Target, the Deinococcus transposase IS110-like N-terminal domain-containing protein: MSEETFVGIDVSKARLDGAILPSGEIFAVDQTQDGLSTLLIRLSDVQPALVVVEATGGLEQAAMLALHDAGIPVSVLNPRQVRHFSRALGKHAKTDRIDAVLLARFAQTLHPPAQVPGDASQRALEALLARRR

Starting design, a 64-residue minibinder: SEELDRLLFLAIVKAVRYRYEARKAREDGDEEAYDEAMELYYAIIDDIKDIKREIRRVERAAQQ

The site combined helical target residues, including Q33, L40, I41, S44, A70 and L129, with loops carrying Q47, P48 and G71 to P73. The binder lay against it through helix 1, presenting F9, I12, V13, V16 and Y20, flanked by R17, R19 and R23. All structures and outcomes here are a structural model's predictions, plausible but never verified by measurement.

## Candidate 1: Y20F

The Y20F variant showed greatly improved predicted binding. Binder Y20 had rested against the target loops and hydrogen-bonded to the P48 backbone. F20 gave up that bond and the contacts with target G71 and P73, but stayed against Q47, P48 and I72 and reached L43. This largely nonpolar patch may suit a ring with no hydroxyl to strip of water. Y20F was carried forward.

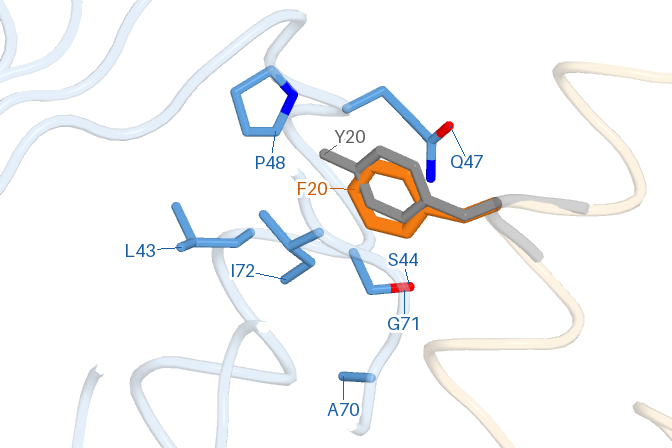
Y20F beside target L43, Q47, P48 and I72, with the old side chain gray, the new one orange and target residues blue. The close-ups each come from a single predicted structure, whose polar contacts are dashed; the discussion ignores those that don't recur across predictions.

## Candidate 2: E2A, D5E, E39R, D46E

Together, E2A, D5E, E39R and D46E made a stronger predicted binder. Binder position 2 only grazed target R132 before and after. E5 kept the backbone hydrogen bond to target Q33, although it sat near the like-charged D34. Binder positions 39 and 46, on helix 2, made no lasting target contact. The contacts did not explain the gain, but all four mutations were kept.

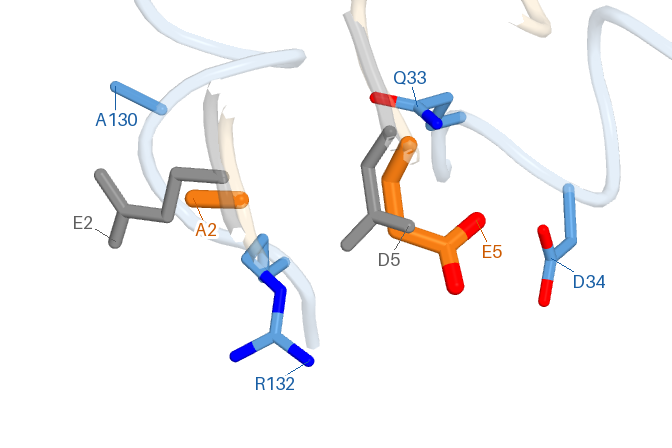
D5E and E2A with target Q33, D34, A130 and R132.

## Candidate 3: V16Y

With V16Y, engagement with the target was predicted to be severely impaired. Binder V16 had nestled among target L40, S44, A70 and I72, and the variant could not be placed reliably. Tyrosine was probably too large for this central space, so that the helix could no longer sit close. V16 stayed.

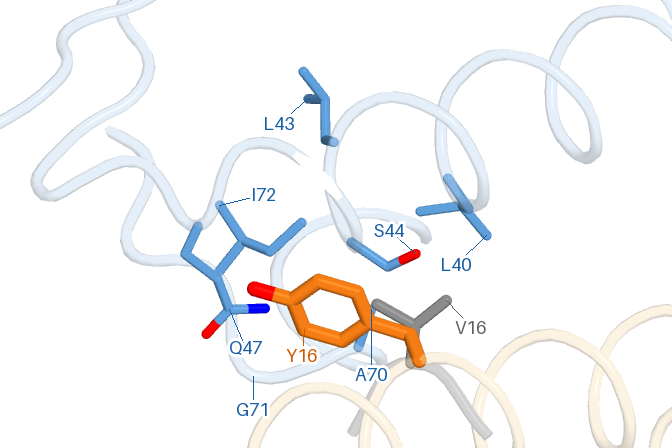
V16Y among target L40, S44, A70 and I72.

## Candidate 4: I12V, V16F, R17D, F20H

For I12V, V16F, R17D and F20H, the prediction was a large regression from the best design so far. No dependable binding arrangement emerged. Binder I12 had touched target I41, and R17 had hydrogen-bonded to the backbone of target D69. Another ring at 16, an acid near D69 and a more polar ring at 20 were all plausible causes, but none was isolated.

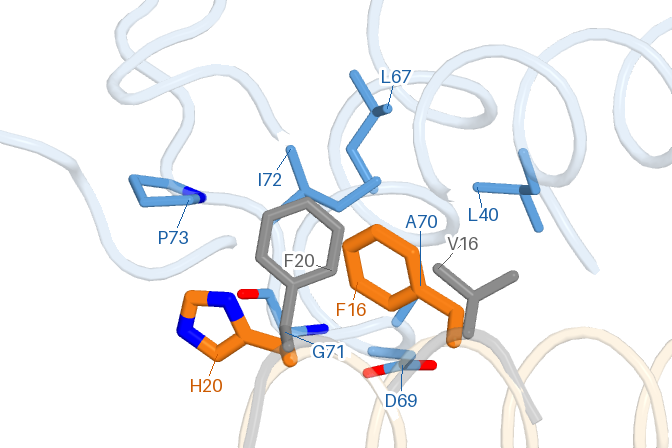
V16F and F20H, overlaid on the earlier design's pose, with target L40, A70, I72 and P73.

## Candidate 5: F9Y, I12V, V13I, F20Y

The variant carrying F9Y, I12V, V13I and F20Y showed sharply reduced predicted binding. The binder shifted, and position 9 left target Q33, L36 and L40 for A66 and a hydrogen bond to D69. V12 added target S37 and L40, and I13 stayed on D69 and A70, but Y20 merely brushed Q47. Backbone hydrogen bonds involving target Q33, S44 and A70 disappeared. Undoing Y20F likely contributed, given the first candidate, though the other mutations may also have mattered.

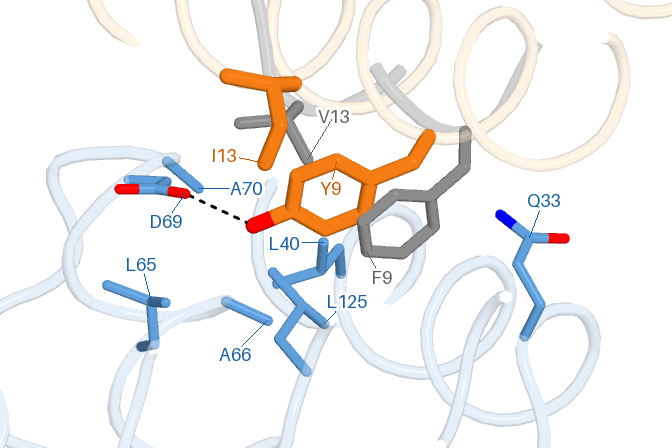
F9Y and V13I near target Q33, L40, A66, D69 and A70.

## Candidate 6: A2M, F9A, R19G

A2M, F9A and R19G left a far weaker predicted binder, with no settled position on the target. Binder F9 had covered target Q33, L36, L40, L125 and L129, a surface alanine is too small to span. Glycine removed the R19 side chain that had bonded to target S44 and D45, and it also tends to destabilize helices. Either seemed a likelier cause than the peripheral A2M.

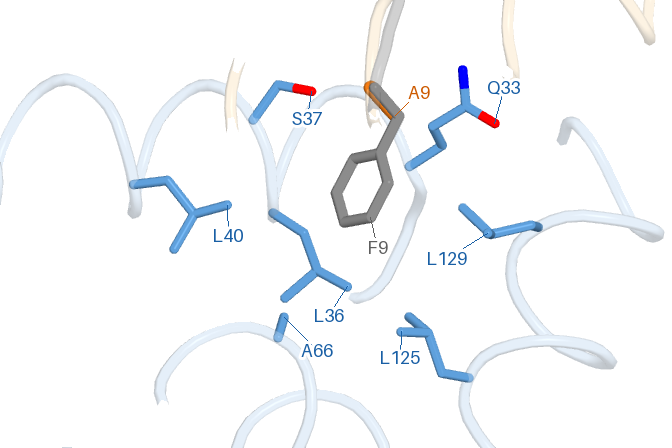
F9A, overlaid on the earlier design's pose, with target L36, L40, L125 and L129.

## Candidate 7: R19E

Once the binder took on R19E, its expected engagement was badly impaired. Binder R19 had formed a salt bridge with target D45 and hydrogen bonds to the side chain and backbone of S44. E19 retained only the bond to the S44 side chain. Reversing the charge probably turned attraction to D45 into repulsion. R19 stayed.

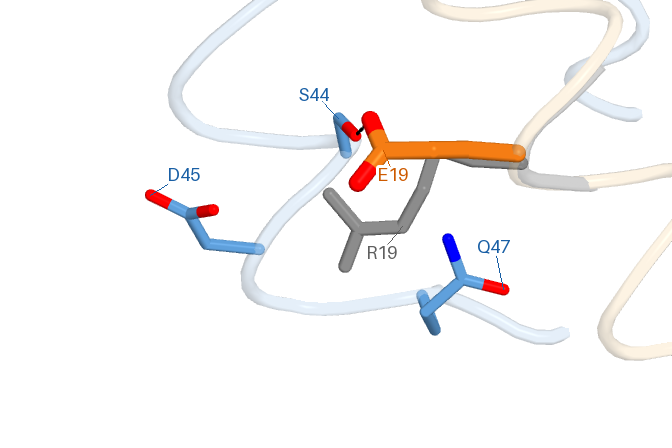
R19E beside target S44, D45 and Q47.

## Candidate 8: F9Y, Y41H, I45A

The combination of F9Y, Y41H and I45A was a predicted improvement on the best design so far. Binder Y9 kept target Q33 and L129 but lost L36, L40 and L125, while binder positions 41 and 45 had no persistent target contact. Elsewhere, binder R6 gained target L129, F20 gained target G71 and P73, and R19 lost its bonds to target S44 and D45.

These mixed changes did not single out a cause. They did suggest that the R19 salt bridge was dispensable here, and that R19E may have suffered mainly from its negative charge. All three mutations were carried forward.

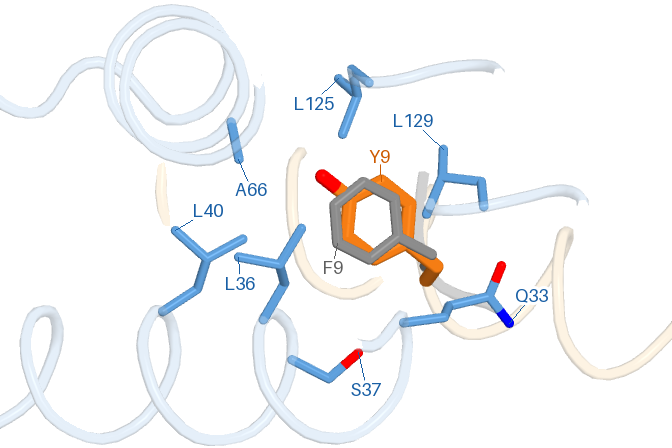
F9Y with target Q33, L36, L40, L125 and L129.

## Candidate 9: Y9I, R17F, F20A

The Y9I, R17F and F20A variant showed greatly reduced modelled binding, and its placement was uncertain. Binder F20 had spread across target L43 and both loops, which alanine could hardly cover. The variant also lacked the ring at 9 and the arginine side chain that had bonded to target D69, so the loss could not be assigned to one mutation.

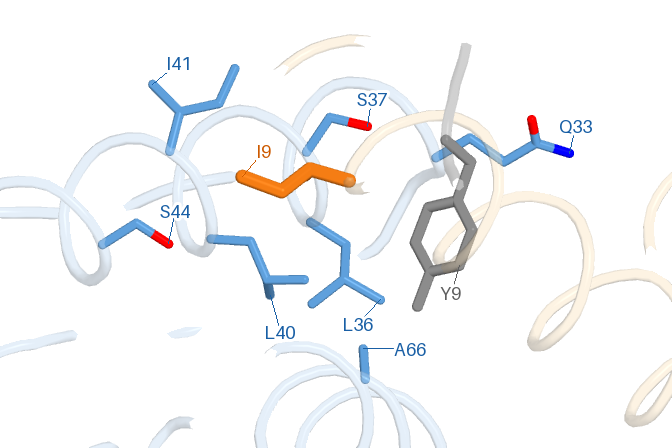
Y9I near target Q33, L36, S37 and L40.

## Candidate 10: R17K

R17K left an about equally good predicted binder. Binder K17 still lay against target A70 and kept the backbone-to-backbone hydrogen bond with it, but lost arginine's bond to the D69 backbone. That bond apparently mattered little when another long, positive side chain took its place. The best design so far kept R17.

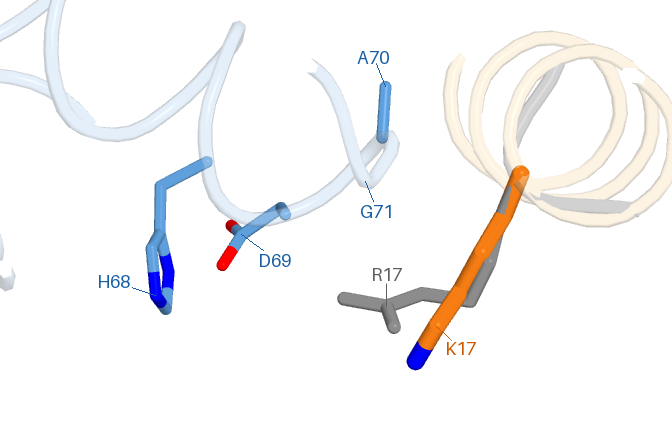
R17K beside target H68, D69, A70 and G71.

## Candidate 11: Y9F, V13L, F20R

With Y9F, V13L and F20R, computed engagement was heavily impaired. Binder F9 regained target L36, L40 and L125, and L13 added L40. R20 hydrogen-bonded to the backbones of target P48 and G71, but no longer packed against L43, Q47, P48 or P73. The new bonds may not have repaid losing the ring and partly burying a charge, although F20R was not tested alone.

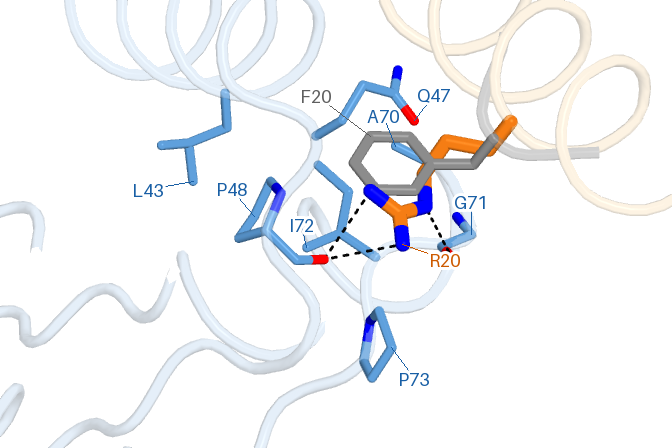
F20R with target L43, Q47, P48, G71 and I72.

## Candidate 12: Y9P, R17E, F20N

Y9P, R17E and F20N amounted to a steep predicted regression, with no convincing bound arrangement. Each was chemically suspect. Proline at 9 could disrupt helix 1, glutamate at 17 would put an acid near target D69, and asparagine at 20 offered the target loops little nonpolar surface.

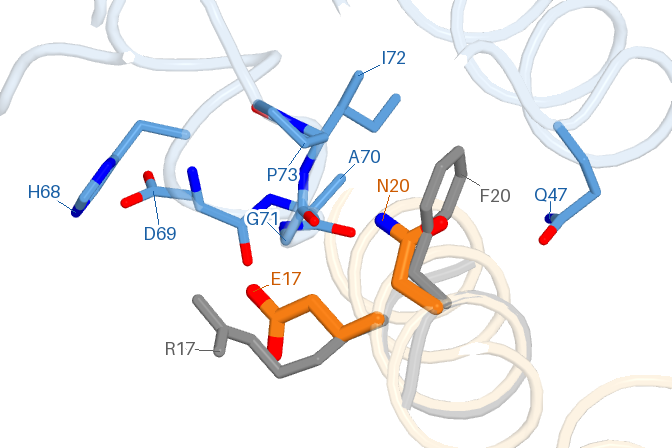
F20N and R17E, overlaid on the earlier design's pose, with target Q47, D69, A70 and I72.

## Candidate 13: R6W

The R6W variant showed reduced predicted binding. Both binder side chains leaned on target L129, so the large indole found no additional partner. The contacts gave no clear reason for the decline, and R6 stayed.

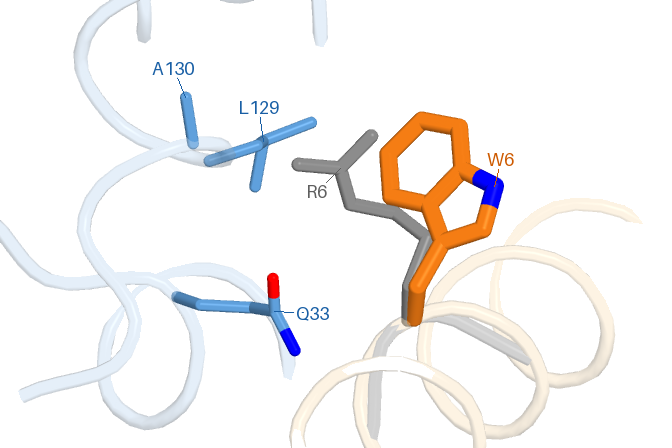
R6W near target Q33, L129 and A130.

## Candidate 14: V13Q

V13Q made the design a weaker binder in the model. Binder Q13 touched target D69 and A70 just as valine had, and Y9 even gained target L40. A flexible polar amide was presumably a poorer match for the A70 methyl group than compact, nonpolar valine, which was retained.

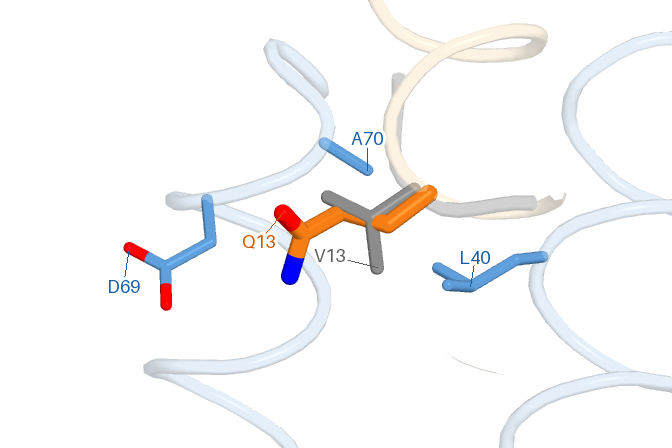
V13Q beside target L40, D69 and A70.

## Candidate 15: F20E

When the binder took on F20E, its predicted engagement fell drastically. The ring's contacts with target L43, P48, I72 and their neighbours gave way to an unresolved placement. As a lone mutation, this showed directly how sensitive position 20 was, probably because a carboxylate is costly to bury among nonpolar side chains and backbone carbonyls.

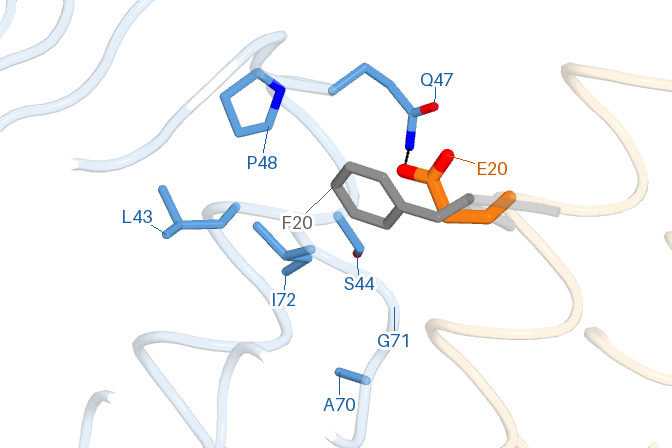
F20E among target L43, Q47, P48 and I72.

## Candidate 16: A2L, V16L, R17V, F20R

For A2L, V16L, R17V and F20R, the computed result was a major step back from the best design so far. The model found no trustworthy way to seat the binder. Leucine may have crowded the space between target L40 and A70, while position 17 lost its long, positive side chain and position 20 its ring. Their separate effects remained unknown.

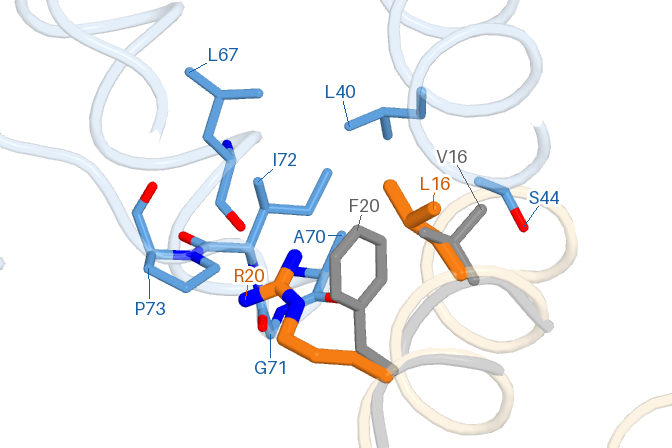
F20R and V16L, overlaid on the earlier design's pose, with target L40, S44, A70 and I72.

## The resulting design

The best design overall was candidate 8, predicted to bind far better than the start and modelled with a confident interface. It carried E2A, D5E, F9Y, Y20F, E39R, Y41H, I45A and D46E.

Its sequence: SAELERLLYLAIVKAVRYRFEARKAREDGDEEAYDEAMRLHYAIAEDIKDIKREIRRVERAAQQ

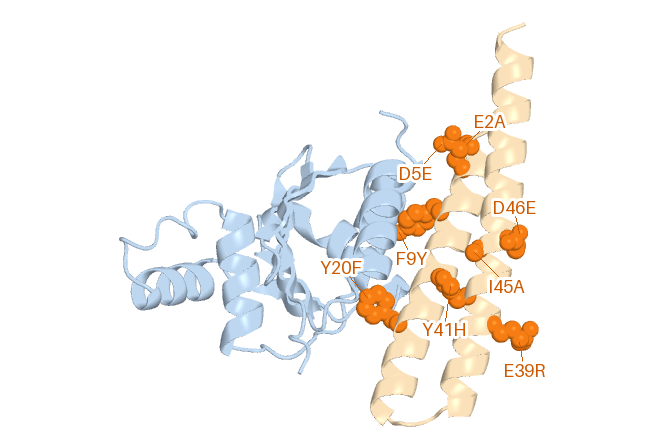
The whole final complex, with the target pale blue, the binder pale orange and side chains that differ from the start as orange spheres.

The predictions favored a helix with compact nonpolar residues in the middle of its binding face and an aromatic ring toward each end. The clearest preferences were phenylalanine at binder position 20, against target L43 and the loops, and valine at 16, between target L40 and A70. Valine also suited 13 better than glutamine. Position 9 worked with phenylalanine or tyrosine, although neither it nor I12, which rested on target I41, was mutated alone.

Along the flanks, the predictions favored arginine at 6 and 19, and either arginine or lysine at 17. They argued against a bulky ring at 16, a hydroxyl or charge at 20, an acid at 19 and tryptophan at 6. Extra hydrogen bonds to the target loops appeared to be no substitute for a well-fitting nonpolar ring.